The target is acetolactate synthase from an unclassified Rhodobacter.

Target sequence: MTDQLSNNLLEDATVLPGDGISFLLPSGREVRLMDVVLDVPSPLGRAVRFRFLSTELAQEKPEAAALFTDMEYLCNRYALAKSEEVSPDAEQIVISLSAAPLAFGQASDDIAQYFEAFSRQGQTCEWDAF

Starting nanobody, numbered sequentially along its chain: QVQLQESGGGLVQAGGSLRLSCAASGSIFSIIGMGWYRQAPGKQRELVAHSFSNGIINYADSVKGRFTISRDNAKNTVYLQMNSLKPEDTAVYYCNAKLRLRSGLSGEYWGQGTQVTVSS

Predicted starting complex, target first:
């Protein structure tokens, strides 16, 4: 199983299922983990991306501070520990929120895909404001 | 709204060259990164090249030495110069942009795709 996660640095992404995990976020928004994508290119090397579904985003335009707080929460509450398990060598953790269920890399003009990137600082996520 | 406008695809003979362009427009504060992915029929979308604003560039091994990514930051435009094209480079090429918006949000955007076909 894990042996199938052998990786070319930049040619194939390995996608792990989300396992039906949901969170109630500080904004009151509820999200579900769609998947975890390993070995995504990032400004610091390789990233692990945690892709969450928030269907509420299709109906509302989020405020930046609230959405950032939600993503920071997801990183600290879940993604930091999970990334150490599945991608200990990743240089960045990316949290993304999608308004609709999309396969990784699927294009759609109508679907918001917001993200923020974090670096590990001990047991905390530090925002990378690039 | 953000839009990505791709151009430069087409039909070319093996050994030839093409240059792809992708311009991002909209209420953009800054570019985090821009690049290209490709997808051949029946295959998953794969990275071709990606350029980040801090100067980091990533290439797929299969295109190193033949393809060159570059950016014009004043125009929010990324280019892919594709030389020594091979039939296996045939695919739909998709622009990808990671952008910080003036609203303060960060978003990932994809182009509609442009076909590149390498014959013989």
């Amino acid at each position: 199983m894990t042996d199938q996660l052998s990786n070319n640095l930049l040619e194939d992404a390995t996608v792990l299922p989300g396992d039906g995990i949901s969170f109630l976020l500080p904004s009151g928004r509820e999200v579900r983990l769609m998947d975890v994508v390993l070995d995504v290119p990032s400004p610091l090397g390789r990233a692990v991306r945690f892709r969450f579904l928030s269907t509420e985003l299709a109906q509302e335009k989020p405020e930046a501070a609230a959405l950032f707080t939600d993503m920071e929460y997801l990183c600290n509450r879940y993604a930091l520990a999970k990334s150490e398990e599945v991608s200990p060598d990743a240089e960045q953790i990316v949290i993304s929120l999608s308004a609709a269920p999309l396969a990784f890399g699927q294009a759609s003009d109508d679907i918001a895909q917001y993200f923020e990137a974090f670096s590990r600082q001990g047991q905390t996520c530090e925002w990378d404001a690039f | 709204q953000v839009q990505l406008q791709e151009s430069g695809g087409g039909l070319v003979q093996a050994g030839g060259s093409l240059r792809l362009s992708c311009a991002a427009s909209g209420s953009i504060f800054s570019i985090i990164g821009m690049g290209w992915y490709r997808q051949a029929p029946g295959k998953q979308r794969e990275l071709v090249a990606h350029s980040f604003s801090n100067g980091i560039i990533n290439y797929a091994d299969s295109v190193k030495g033949r393809f060159t990514i570059s950016r014009d930051n004043a125009k929010n435009t990324v280019y892919l110069q594709m030389n020594s094209l091979k039939p296996e480079d045939t695919a739909v090429y998709y622009c990808n942009a990671k952008l910080r918006l003036r609203s303060g949000l960060s978003g990932e955007y994809w182009g509609q795709g442009t076909q590149v076909t390498v014959s013989s």

Every structure and binding outcome here comes from computation, and none has been measured.

Q: Binder Glu108, in CDR3, forms a salt bridge with target Arg49, a backbone hydrogen bond with Gln113 and a contact with Phe115. What does Glu108 to Asp do?

A: The variant is predicted to bind more weakly, so the starting design remains the running best. Asp108 keeps all these partners, but the binder shifts, perhaps because the shorter side chain must move to reach them.

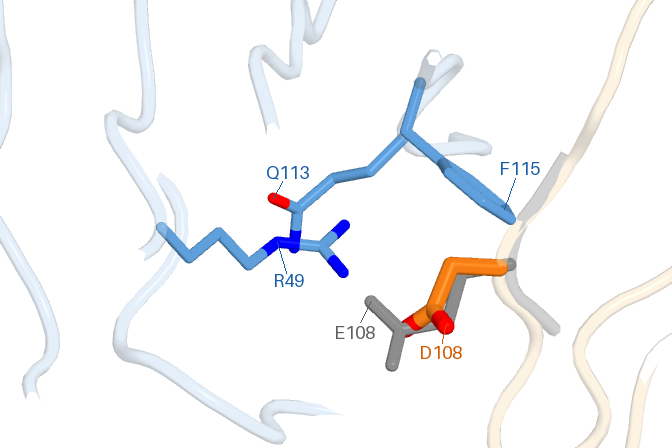
Glu108 to Asp beside target Arg49, Gln113 and Phe115, with the old side chain gray, the new one orange and target residues blue. Only one of the repeated predictions is pictured each time, with dashes for its possible hydrogen bonds; only those that persist from model to model count as bonds in the text.

Q: In CDR3, Arg100 forms a salt bridge with target Glu116, while Ser106 hydrogen-bonds to Glu116 and lies backbone to backbone with target Phe115. What follows from Arg100 to Ala with Ser106 to Glu?

A: Predicted binding is much weaker, and both are dropped. No reliable binding position emerges. Removing a positive charge and adding a negative one near target Glu116 is a plausible cause.

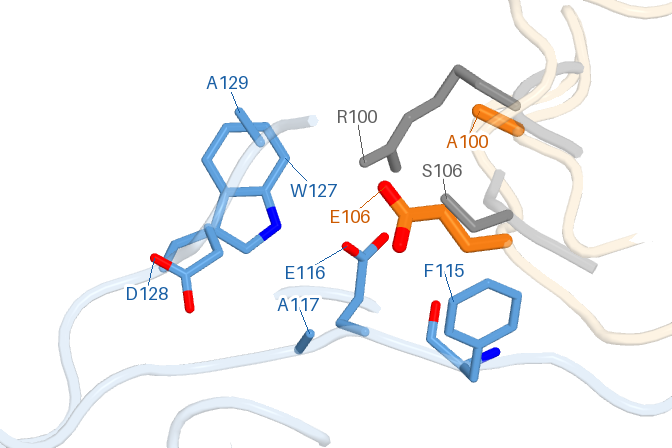
Arg100 to Ala and Ser106 to Glu, overlaid on the earlier pose near target Phe115, Glu116 and Asp128.

Q: In CDR2, Ile56 grazes target Ser42 and Pro43, and Asn58 grazes target Pro41 and Ser42. How does Ile56 to Val with Asn58 to Tyr fare?

A: This design is predicted to bind more tightly and becomes the running best. Tyr58 rests against target Pro41 and Ser42 and hydrogen-bonds to the backbone of Ser42 and Gly45, while Val56 stays peripheral. A ring tipped with a hydroxyl seems to suit this loop, though the round does not separate the replacements.

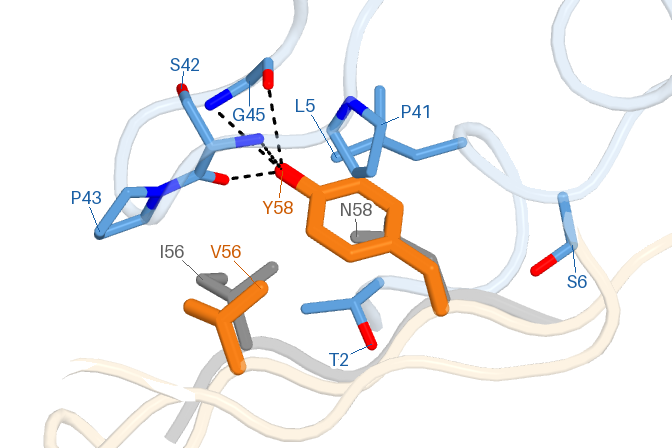
Ile56 to Val and Asn58 to Tyr beside target Pro41, Ser42, Pro43 and Gly45.

Q: Binder Tyr58 now holds that loop, Tyr59 has no lasting contact, and Arg100 pairs with target Glu116. What about Tyr58 to Asp, Tyr59 to Arg and Arg100 to Leu?

A: The combination is predicted to bind far more weakly and is discarded. The binder shifts, neither Asp58 nor Arg59 engages the target steadily, and Leu100 meets target Phe130. That contact probably cannot repay the lost ring and salt bridge.

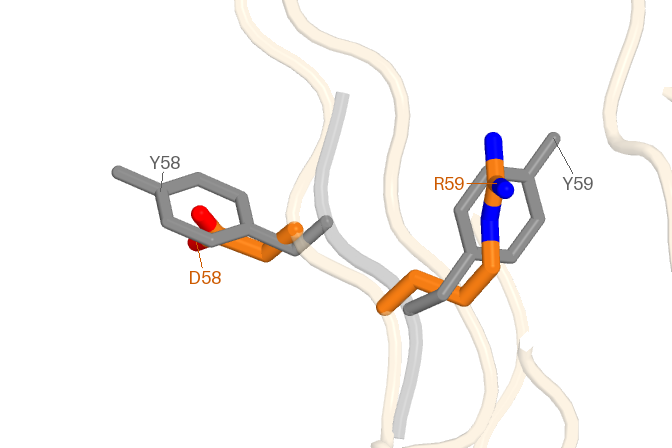
Tyr58 to Asp and Tyr59 to Arg, with the old binder overlaid on the new pose and no target residue near enough to draw.

Q: In CDR3, Lys98 leans on target Phe115, Ser103 brushes target Ala64, and Tyr109 has no stable partner. What happens with Lys98 to Asp, Ser103 to Gly and Tyr109 to Arg?

A: Tighter binding is predicted, and all three join the running best. Asp98 keeps the Phe115 contact and gains a salt bridge with target Arg49, Arg109 hydrogen-bonds to the backbone of target Gln113, and Gly103 still brushes Ala64. Together, the gains apparently outweigh hydrogen bonds lost elsewhere, including that from binder Ser106 to target Glu116.

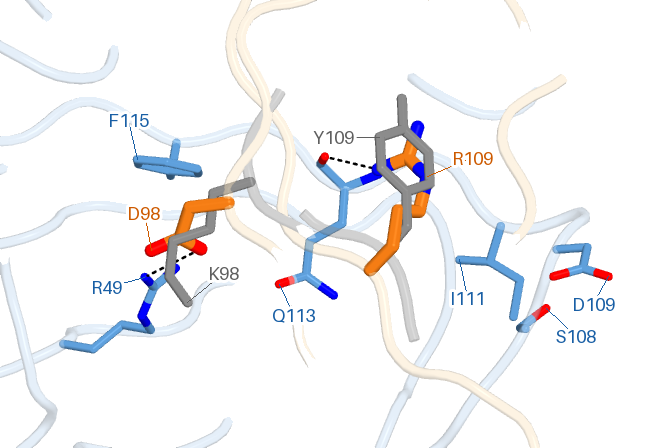
Lys98 to Asp and Tyr109 to Arg near target Arg49, Gln113 and Phe115.

Q: Binder Gly55, in CDR2, makes no steady contact, while Ser106 still lies against target Phe115, backbone to backbone. What comes of Gly55 to Leu with Ser106 to Val?

A: The pair is predicted to bind much more weakly and is not kept. The binder cannot be placed with confidence. Branched valine may crowd the backbone pairing, or the CDR2 turn may need glycine's flexibility.

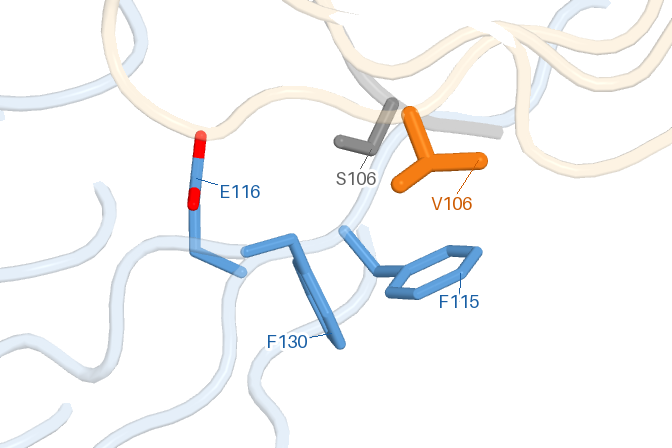
Ser106 to Val beside target Phe115, Glu116 and Phe130.

Q: With binder Ser106 back against target Phe115, and binder Tyr59 still unengaged, how does Tyr59 to Leu with Ser106 to Phe compare?

A: Modelled binding weakens sharply, leaving the running best unchanged. There is no dependable complex to inspect. Position 106 may have room only for a small side chain, although each larger one has come with a second replacement.

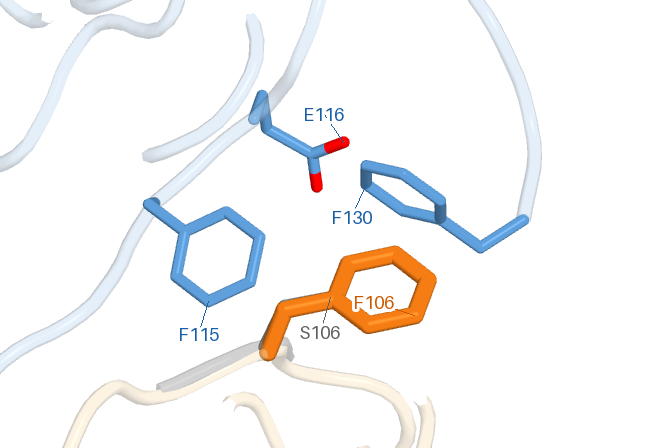
Ser106 to Phe beside target Phe115, Glu116 and Phe130.

Q: Binder Tyr58 contacts target Pro41, Ser42 and Gly45. In CDR3, Gly104 skims target Ala64 and Glu116, and Glu108 pairs with target Arg49. What do Tyr58 to Leu, Gly104 to Ser and Glu108 to Asp do?

A: This variant is predicted to bind far more weakly and is set aside. Its placement is uncertain. Leucine lacks tyrosine's hydrogen-bonding hydroxyl, and Asp108 was unfavorable alone, so several losses may add up.

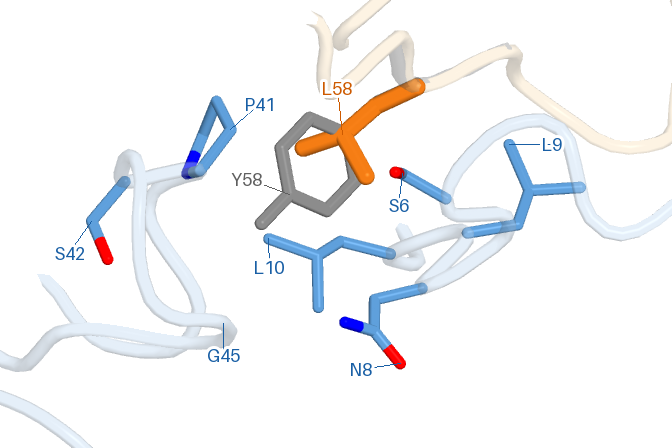
Tyr58 to Leu, overlaid on the earlier pose near target Leu10, Pro41, Ser42 and Gly45.

Q: In CDR3, Asp98 meets target Arg49 and Phe115, Gly103 grazes target Ala64, and Leu105 nestles among target Ala64, Leu67 and Tyr114. What about Asp98 to Met, Gly103 to Ile and Leu105 to Tyr?

A: Much weaker binding is predicted, and none is retained. Tyr105 keeps leucine's partners and adds target Pro62, Ile103 remains marginal, and Met98 touches only Phe115. The lost salt bridge is a likely cost, though the added bulk could also matter.

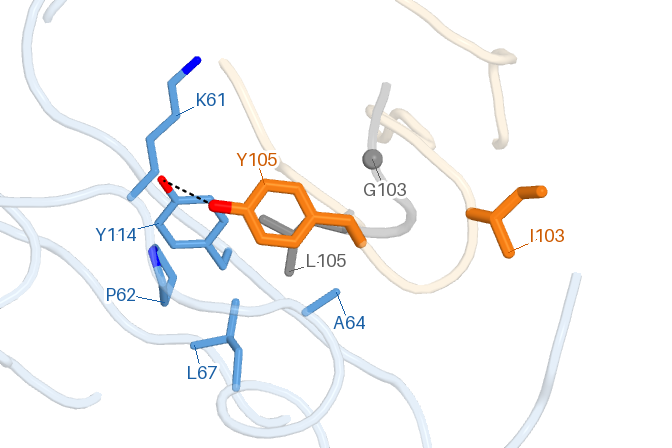
Gly103 to Ile and Leu105 to Tyr near target Pro62, Ala64, Leu67 and Tyr114.

Q: Binder Phe52, in CDR2, covers target Pro41, Ser42 and Pro43. What is the effect of Phe52 to Ala?

A: The binder is predicted to bind far more weakly, so phenylalanine stays. Ala52 scarcely reaches Pro43, and binder Tyr58 loses its hydrogen bond to Ser42. The ring probably both covers the prolines and steadies the neighboring contacts.

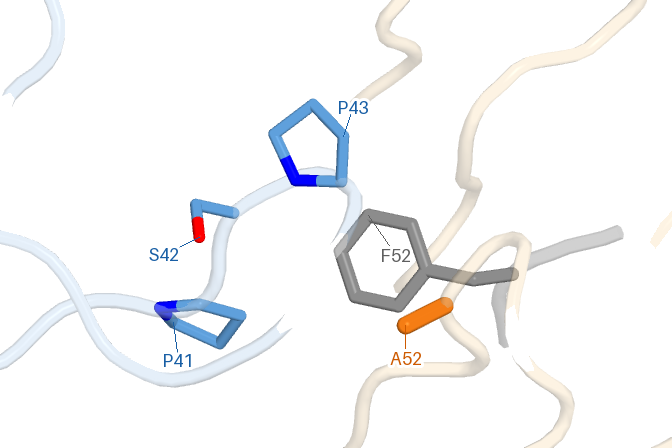
Phe52 to Ala beside target Pro41, Ser42 and Pro43.

Q: Binder Arg109 hydrogen-bonds to the backbone of target Gln113. How does Arg109 to His fare?

A: Predicted binding falls steeply, and arginine is kept. His109 finds no lasting partner, and binder Trp110 loses contact with target Gln106. Histidine is probably too short to make the same bond.

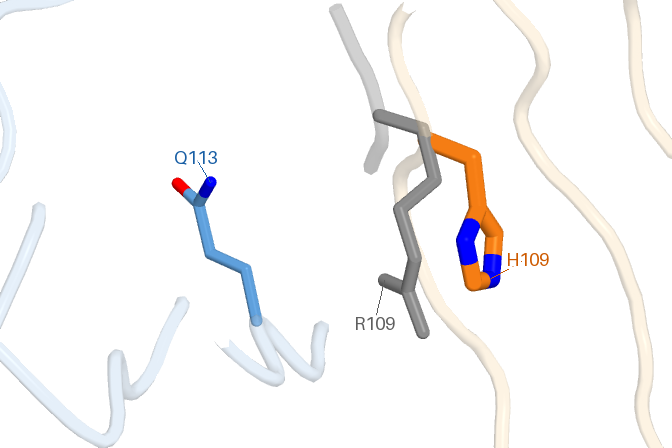
Arg109 to His beside target Gln113.

Q: Binder Ile32, in CDR1, touches target Phe130, and binder Tyr58 grips target Pro41, Ser42 and Gly45. What results from Ile32 to Phe with Tyr58 to Asn?

A: The design is predicted to bind much more weakly and is dropped. It settles into no trustworthy position. Asparagine hardly reached this loop in the starting design, and a ring at 32 might crowd Phe130.

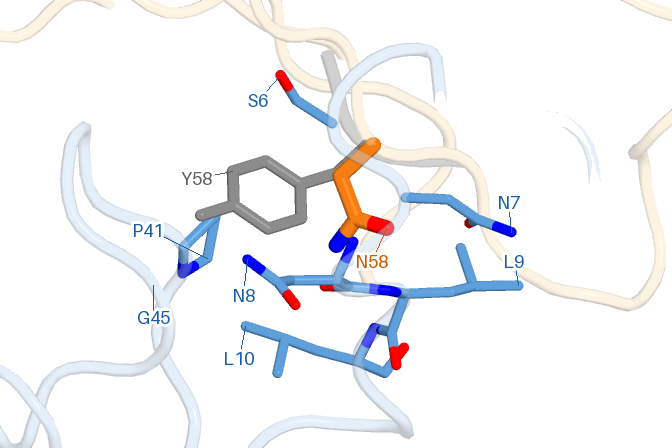
Tyr58 to Asn, overlaid on the earlier pose near target Leu10, Pro41 and Gly45.

Q: Binder Asp98 pairs with target Arg49 and rests on Phe115. What does Asp98 to Arg do?

A: Far weaker binding is predicted, so aspartate remains. Arg98 still touches Phe115, but the salt bridge is gone, the binder shifts, and its Arg109 lets go of target Gln113. This lone replacement suggests that Arg49 favors a negative neighbor.

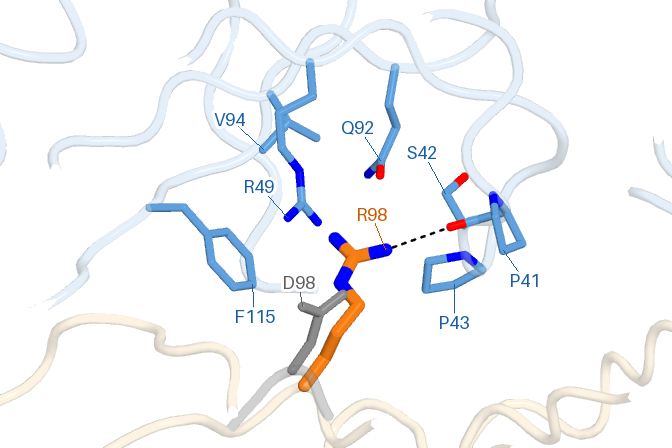
Asp98 to Arg near target Pro41, Arg49 and Phe115.

Q: Binder Gly104 makes only glancing contact with target Ala64 and Glu116. What happens with Gly104 to Ile?

A: It is predicted to bind much more weakly, and glycine stays. No confident complex forms, and the sparse earlier contacts do not explain why. The loop may need glycine's small size or backbone freedom, which would also fit the round containing Ser104.

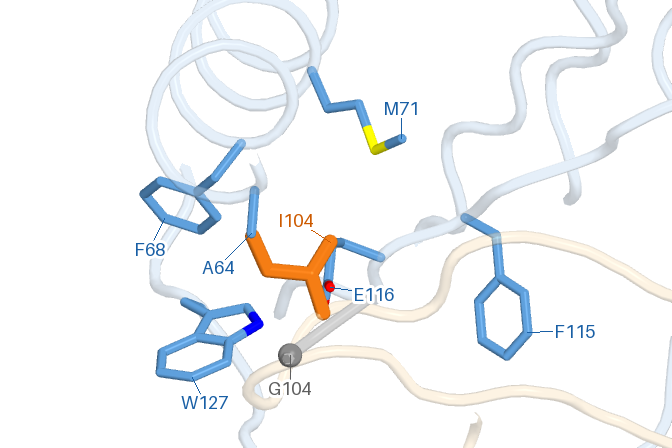
Gly104 to Ile, overlaid on the earlier pose near target Ala64, Phe68, Glu116 and Trp127.

Q: Binder Ile32 touches target Phe130. In CDR3, Arg100 pairs with target Glu116, and Arg102 brushes target Lys61. What follows from Ile32 to Met, Arg100 to Ile and Arg102 to Ala?

A: The prediction is for much weaker binding, and the running best stands. The binder's position is unresolved. Every round removing Arg100 has fared poorly, which points to its salt bridge without isolating it.

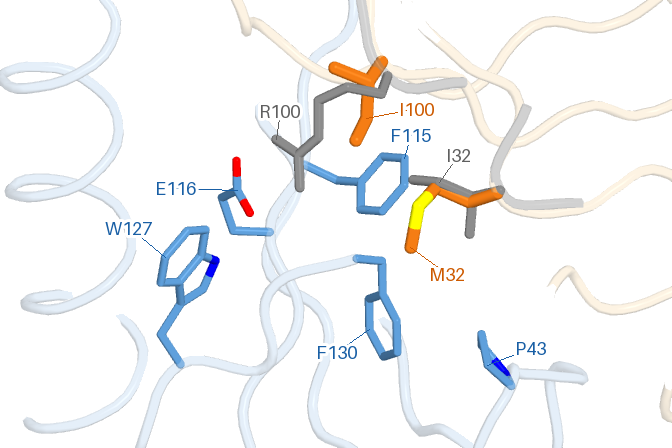
Ile32 to Met and Arg100 to Ile, overlaid on the earlier pose near target Phe115, Glu116 and Phe130.

Q: Binder Arg102 just reaches target Lys61, and binder Arg109 bonds to the backbone of target Gln113. How about Arg102 to Tyr with Arg109 to Gln?

A: This pair is predicted to bind far more weakly and is left behind. No reliable contacts can be read. Glutamine, like histidine, may lack arginine's reach, though Tyr102 could contribute too.

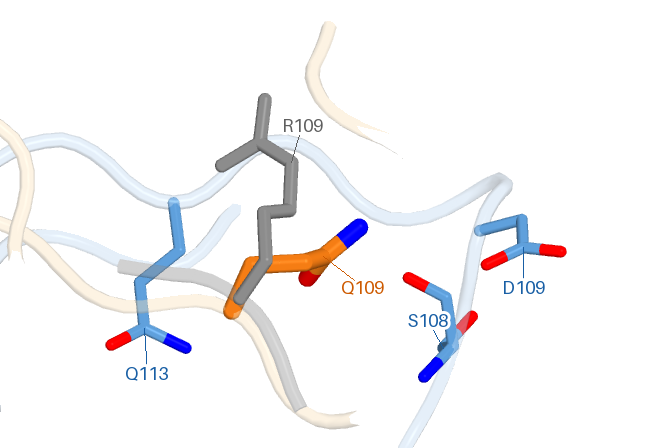
Arg109 to Gln, overlaid on the earlier pose near target Ser108, Asp109 and Gln113.

Q: Binder Ile57, in CDR2, has no consistent contact with the target. What comes of Ile57 to Phe?

A: The variant is predicted to bind more tightly and becomes the running best. Phe57 lies against target Thr2 and Ser6, and binder Tyr58 gains target Leu10, although binder Tyr37 loses target Phe104. The larger ring appears to extend the interface toward the target's N-terminus.

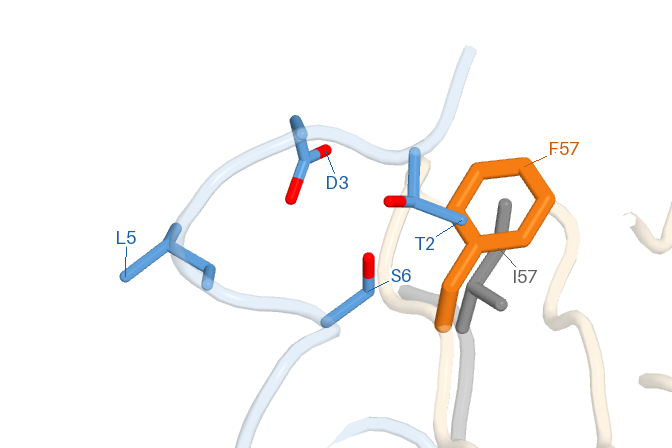
Ile57 to Phe beside target Thr2, Asp3, Leu5 and Ser6.

The overall best design carries Ile56 to Val, Ile57 to Phe, Asn58 to Tyr, Lys98 to Asp, Ser103 to Gly and Tyr109 to Arg. It is predicted to bind far more tightly than the starting nanobody, with a confidently modelled interface.

Final sequence: QVQLQESGGGLVQAGGSLRLSCAASGSIFSIIGMGWYRQAPGKQRELVAHSFSNGVFYYADSVKGRFTISRDNAKNTVYLQMNSLKPEDTAVYYCNADLRLRGGLSGERWGQGTQVTVSS

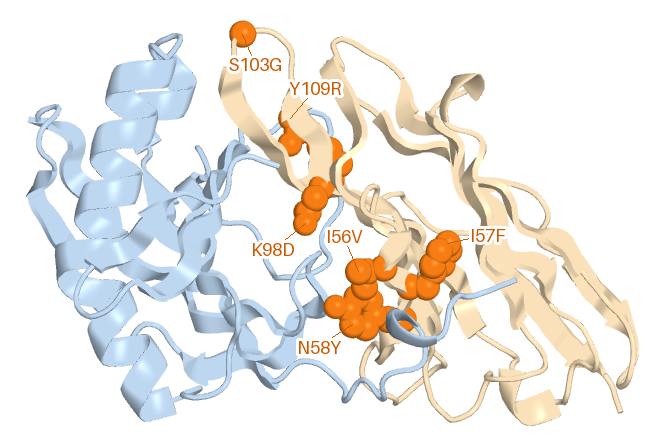
The whole final complex, with the target pale blue, the binder pale orange and side chains that differ from the start as orange spheres.

Against this target, the predictions favor an aromatic CDR2: Phe52 over target Pro41 to Pro43, Tyr58 hydrogen-bonding to that loop's backbone, and Phe57 against the N-terminal segment. In CDR3 they favor complementary charges and sufficient reach, with Asp98 and Glu108 facing target Arg49, Arg100 facing target Glu116, and Arg109 reaching the backbone of target Gln113.

Hydrophobic contacts complete the modelled interface, though none of these is tested alone: binder Ile32 on target Phe115 and Phe130, binder Leu105 among target Ala64, Leu67 and Tyr114, and framework Trp110 along target Phe104 to Gln106.

The predictions argue against removing the CDR2 rings, placing a positive charge at binder position 98, or shortening the side chains at 108 and 109. They also disfavor added bulk at binder Gly104 and, less certainly, at Ser106, where the backbone pairs with target Phe115.